The target is a bacterial Rrf2 family transcriptional regulator.

Target sequence: MRITKQEEYGLRCILQLAQNGTDSKTTVEIAAKEGLSMDYVTKLLILLRRHKIVESVRGVKGGYRLARNPEKITVGQVMRALGWSVLDESLCRHYPGKLDSCIHLQGCGIRPIWMKAAKMMYKLLDSTTLAGLLKEEGVITQELESKEA

Starting minibinder: SSEAEFQYYKNLADYYENKANEAEEALKGELSQKELEELLDLIDAYLNDLDFILAQVKANKIMTDAQKKELEDQIRETMRRLRAAKREVKARQ

All structures and binding outcomes here are predicted by computation, and none is measured.

## Step 1: Tyr15 and Asp41

If the binder takes on tyrosine 15 to tryptophan and aspartate 41 to glutamine, its engagement with the target will likely be greatly impaired. Trp15, in helix 1, still rests against target Met38 and Asp39 but loses the tyrosine's hydrogen bonds to Asp39. Gln41, in helix 2, keeps contact with target Ile46 but, being neutral, gives up the salt bridge to Arg50. Either loss could be responsible. The starting design remains the template, the best design so far on which each step builds.

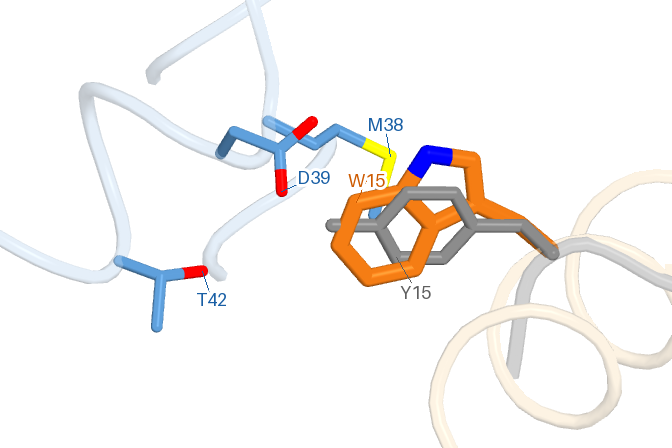
Tyrosine 15 to tryptophan near target Met38, Asp39 and Thr42, with the old side chain gray, the new one orange and target residues blue. Here and below, any dashes link polar atoms that lie close in one sampled model; the discussion ignores those that don't recur across predictions.

## Step 2: Asp41 and Ala55

Mutating aspartate 41 to phenylalanine and alanine 55 to valine is predicted to destabilize the complex severely. In the template, Asp41 pairs with target Arg50, and Ala55 lies against target Val60. The variant cannot be placed reliably, so its contacts are unknown. Phenylalanine cannot form the salt bridge, a plausible cause, though valine may contribute. Both mutations are dropped.

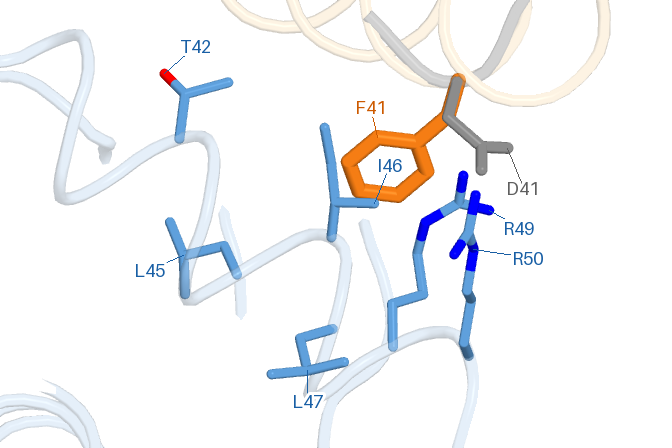
Aspartate 41 to phenylalanine, overlaid on the template's pose, near target Ile46, Arg49 and Arg50.

## Step 3: Asn48

The asparagine 48 to histidine variant, set against the template, is a weaker predicted binder. Asn48 only grazes target Ser56, Val57, Arg58, Gly63 and Tyr64. Histidine settles against Ser56 and Tyr64 and hydrogen-bonds to the Gly63 backbone. These added contacts do not explain the decline, and the template stands.

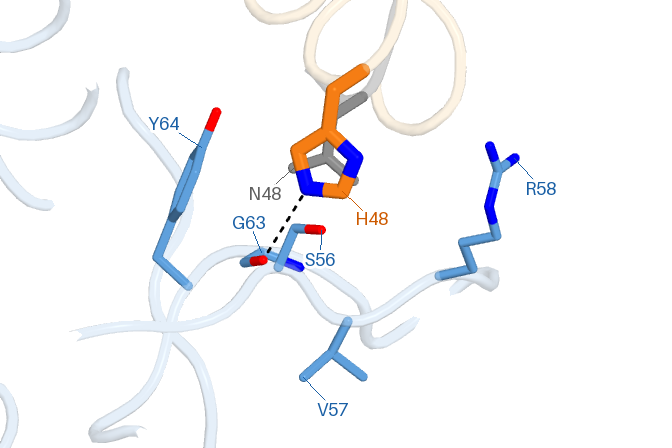
Asparagine 48 to histidine beside target Ser56, Gly63 and Tyr64.

## Step 4: Tyr16 and Asp44

With tyrosine 16 to threonine and aspartate 44 to asparagine, predicted affinity falls far below the template's. Tyr16 covers target Met38, while Asp44 has no lasting target contact. The variant's binding position is uncertain. Threonine may be too short to reach the methionine, but the mutations' effects cannot be separated, and neither is kept.

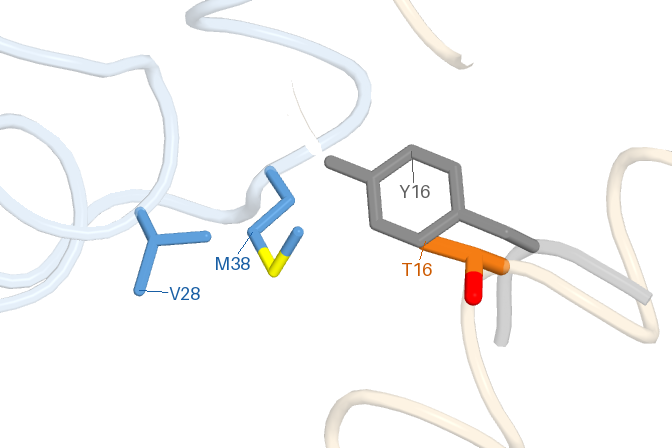
Tyrosine 16 to threonine beside target Val28 and Met38.

## Step 5: Leu42 and Phe52

If the binder takes on leucine 42 to asparagine and phenylalanine 52 to tyrosine, its engagement is expected to be sharply impaired. Leu42 meets target Ile46, and Phe52 lies against target loop residues Thr26, Val60, Lys61 and Gly62. No dependable arrangement emerges for the variant. Both mutations add polarity where nonpolar side chains made contact, which may be the cost. The template is unchanged.

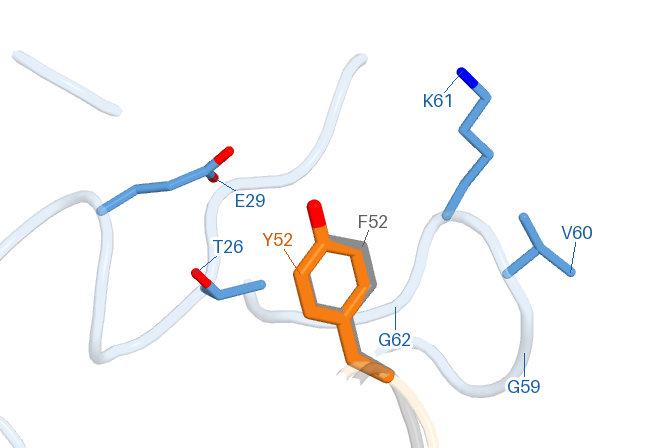
Phenylalanine 52 to tyrosine, overlaid on the template's pose, near target Thr26, Val60, Lys61 and Gly62.

## Step 6: Asn48

Mutating asparagine 48 to phenylalanine destabilizes the modelled complex. The ring presses against target Ser56, Val57, Arg58, Gly63 and Tyr64, which asparagine only brushes. As with histidine, fuller contact brings no benefit in this template, for reasons the contacts do not reveal. Asn48 stays.

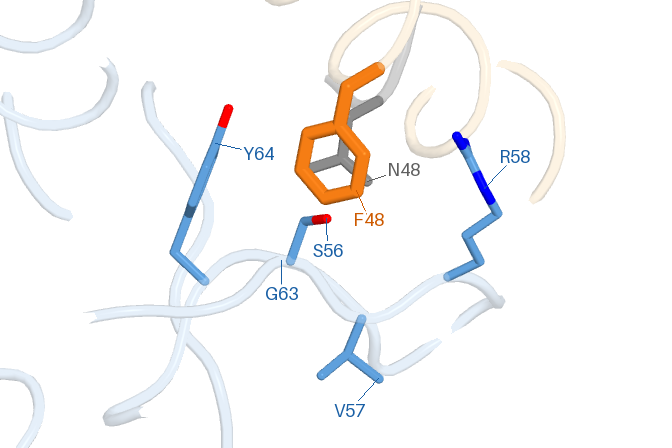
Asparagine 48 to phenylalanine among target Ser56, Val57, Arg58, Gly63 and Tyr64.

## Step 7: Ile53

The isoleucine 53 to leucine variant is predicted to be a stronger binder than the template. Neither side chain makes steady contact with the target, so the effect is presumably indirect. Leucine suits helices better than the beta-branched isoleucine and may steady helix 2 or adjust its packing within the binder. Leu53 enters the template.

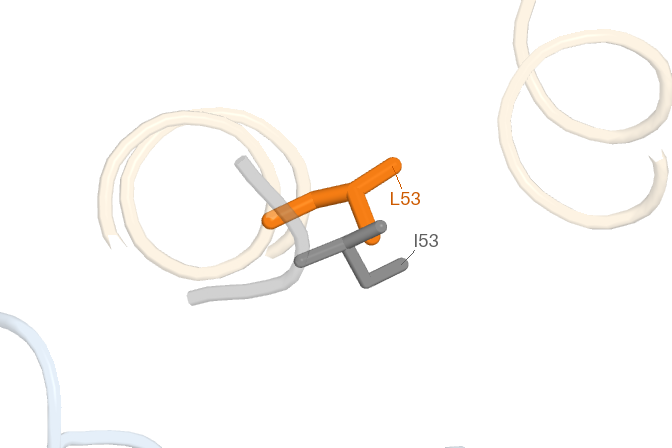
Isoleucine 53 to leucine, with no target residue close enough to draw.

## Step 8: Asp41 and Ala45

With aspartate 41 to tyrosine and alanine 45 to leucine, computed affinity decreases steeply. Both original residues sit against target Ile46, and Asp41 also pairs with target Arg50. The variant has no trustworthy placement. Tyrosine removes the charge, and leucine may crowd a spot where alanine fits. Both are discarded.

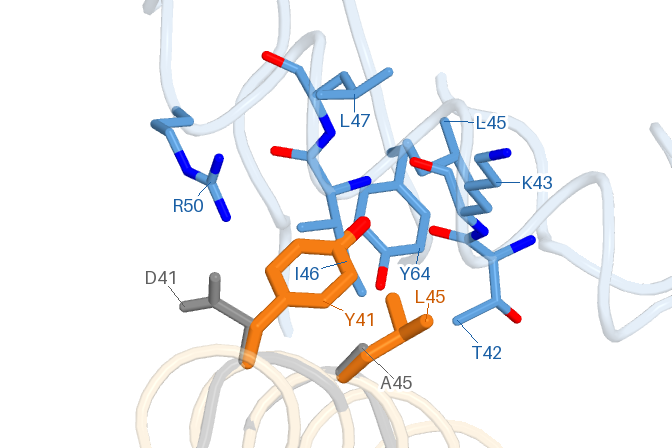
Aspartate 41 to tyrosine and alanine 45 to leucine, overlaid on the template's pose, near target Thr42, Ile46 and Arg50.

## Step 9: Asp51

If the binder takes on aspartate 51 to glutamine, its engagement will likely be preserved. In the current template, Asp51 forms a salt bridge with target Arg58, whereas glutamine leans on target Gly59. Either the bridge adds little or the new contact appears to make up for it. With no clear gain, Asp51 stays.

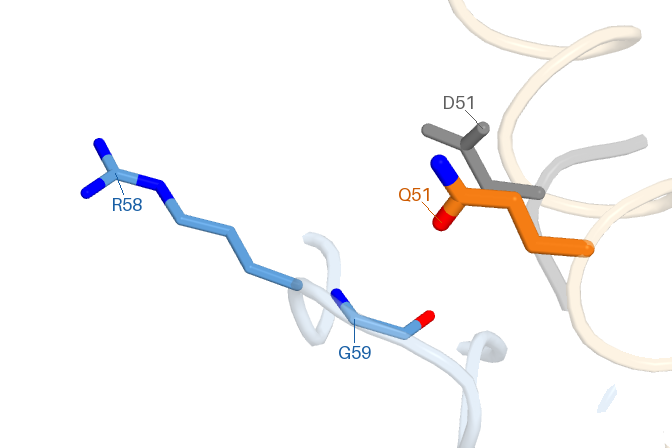
Aspartate 51 to glutamine beside target Arg58 and Gly59.

## Step 10: Phe52 and Ala55

Mutating phenylalanine 52 to asparagine and alanine 55 to glutamate is predicted to stabilize the complex. Phe52 lies against target Thr26, Lys61 and Gly62. Asn52 keeps the Gly62 contact and hydrogen-bonds to the backbone of target Val57 and Gly59. Glu55 retains alanine's contact with target Val60 and also reaches Gly59.

A glycine-rich loop leaves its backbone accessible, which may suit a small amide better than an aromatic ring. This step cannot credit either mutation alone, and both join the template.

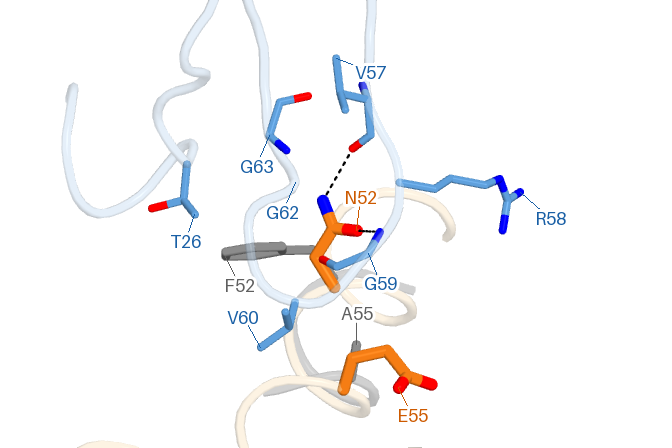
Phenylalanine 52 to asparagine and alanine 55 to glutamate along target Val57, Gly59, Val60 and Gly62.

## Step 11: Leu42

The leucine 42 to asparagine variant is a weaker predicted binder than the template. Leucine sits firmly against target Ile46, which the polar asparagine scarcely reaches. Binder Leu12 also loses contact with target Met38, suggesting that this hydrophobic contact helps seat helix 1 as well. Leu42 is retained.

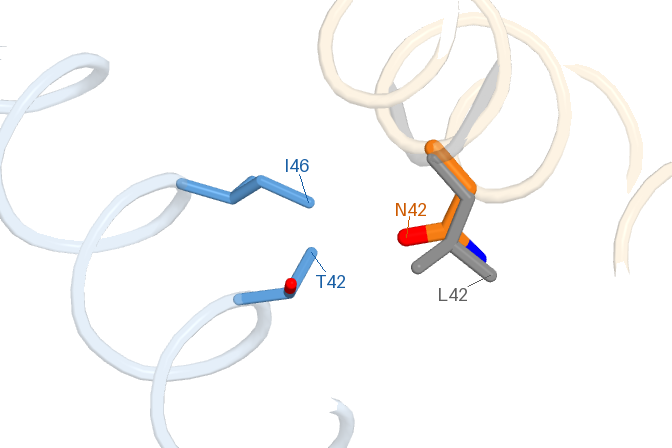
Leucine 42 to asparagine beside target Thr42 and Ile46.

## Step 12: Asn48 and Glu55

With asparagine 48 to histidine and glutamate 55 to alanine, predicted affinity increases over the template's. His48 replaces glancing contacts with packing against target Ser56, Val57 and Tyr64 and a hydrogen bond to the Gly63 backbone. The restored Ala55 gives up target Gly59 but keeps Val60. Both mutations are carried forward.

This variant differs from the unfavorable one in step 3 only by Asn52 and Leu53. Histidine may fit better with asparagine than with phenylalanine one helical turn away, although the return to alanine could also account for the gain.

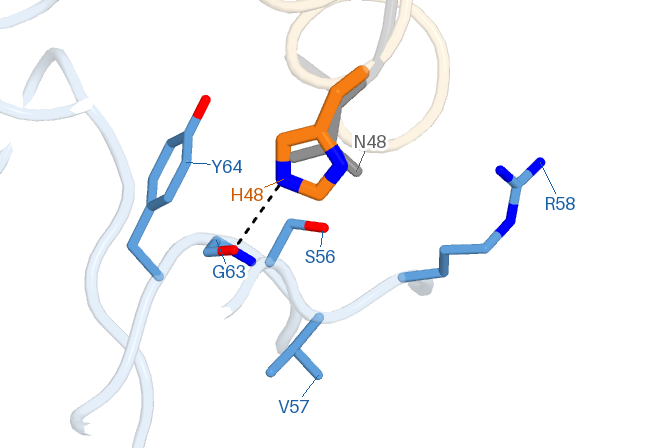
Asparagine 48 to histidine beside target Ser56, Val57, Gly63 and Tyr64.

## Step 13: Tyr46 and Ala84

If the binder takes on tyrosine 46 to histidine and alanine 84 to glutamate, its engagement is expected to be preserved. Either ring at binder position 46 only skims target Thr42, and position 84, in helix 3, has no persistent target contact before or after. Neither mutation is adopted.

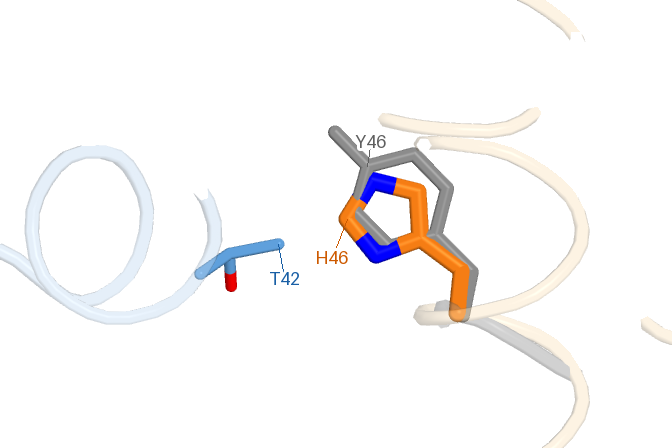
Tyrosine 46 to histidine beside target Thr42.

## Step 14: Tyr8

Mutating tyrosine 8 to glutamate leaves the complex's predicted stability about unchanged. Tyr8, in helix 1, has marginal contact with target Val28, and glutamate makes no steady contact. The ring apparently contributes little, and the template stays as it is.

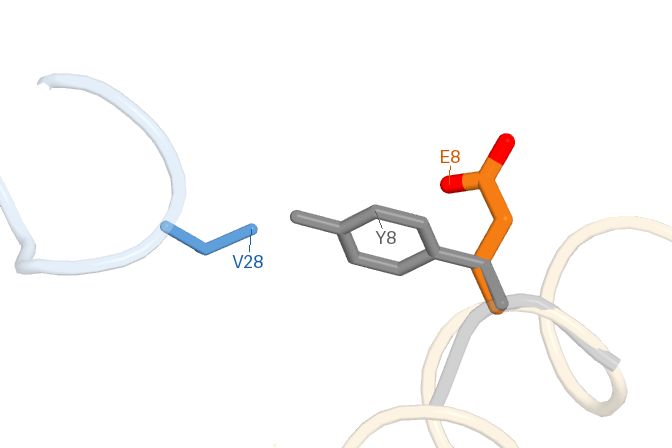
Tyrosine 8 to glutamate near target Val28.

## Step 15: Tyr46 and Lys69

The variant with tyrosine 46 to histidine and lysine 69 to arginine is predicted to bind about as well as the template. The faint contact with target Thr42 persists. Binder position 69, in helix 3, keeps its positive charge and still has no regular partner on the target. Neither mutation is kept.

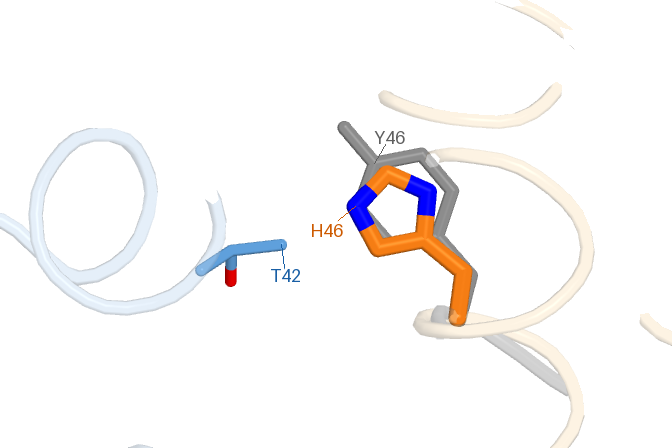
Tyrosine 46 to histidine, with target Thr42 alongside.

## Step 16: Tyr46

With tyrosine 46 to histidine alone, computed affinity roughly matches the template's. Both side chains just brush target Thr42. This suggests that the companion mutations in steps 13 and 15 are also near neutral, with no large effects cancelling out. Tyr46 remains.

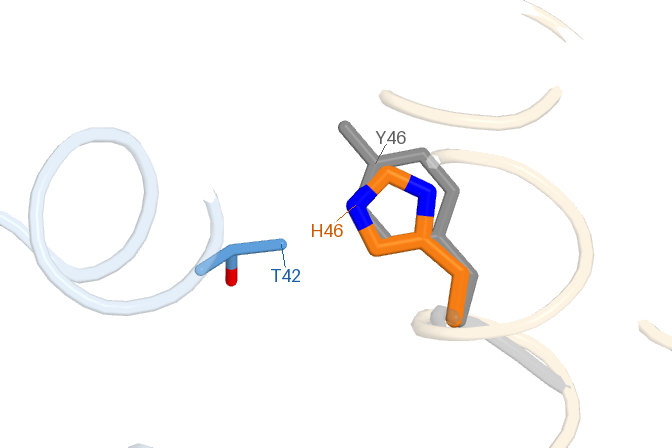
Tyrosine 46 to histidine near target Thr42.

## The resulting design

The best design comes from step 12 and is predicted to bind far better than the start, with a confidently modelled interface. It carries asparagine 48 to histidine, phenylalanine 52 to asparagine and isoleucine 53 to leucine.

Final sequence: SSEAEFQYYKNLADYYENKANEAEEALKGELSQKELEELLDLIDAYLHDLDNLLAQVKANKIMTDAQKKELEDQIRETMRRLRAAKREVKARQ

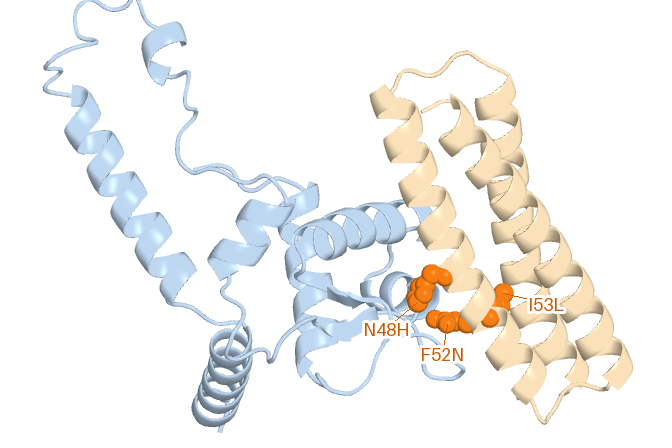
The final complex, with the target pale blue, the binder pale orange and side chains that differ from the start as orange spheres.

## What the target wants

Against the target's helices, the predictions favor hydrophobic packing flanked by polar pairs. Binder Leu12, Tyr15 and Tyr16 gather around target Met38, while Tyr15 hydrogen-bonds to target Asp39 and binder Lys19 forms a salt bridge with it. Binder Leu42 and Ala45 meet target Ile46, and the acidic Asp41 pairs with target Arg50.

Along the target's glycine-rich loop, they favor side chains that hydrogen-bond to backbone, namely binder His48 together with Asn52, with leucine at 53 apparently helping indirectly. Binder Ala55, Gln56 and Ala59 contact target Val60, and binder Asp49 hydrogen-bonds to target Thr27. Binder positions 8, 46, 51, 69 and 84 tolerate the replacements tried.

The predictions disfavor a polar asparagine at binder position 42, and a ring at 48 in the starting background with Phe52 and Ile53. They also argue against replacing binder Asp41, Tyr15 or Tyr16 or enlarging Ala45, although that evidence comes only from paired mutations.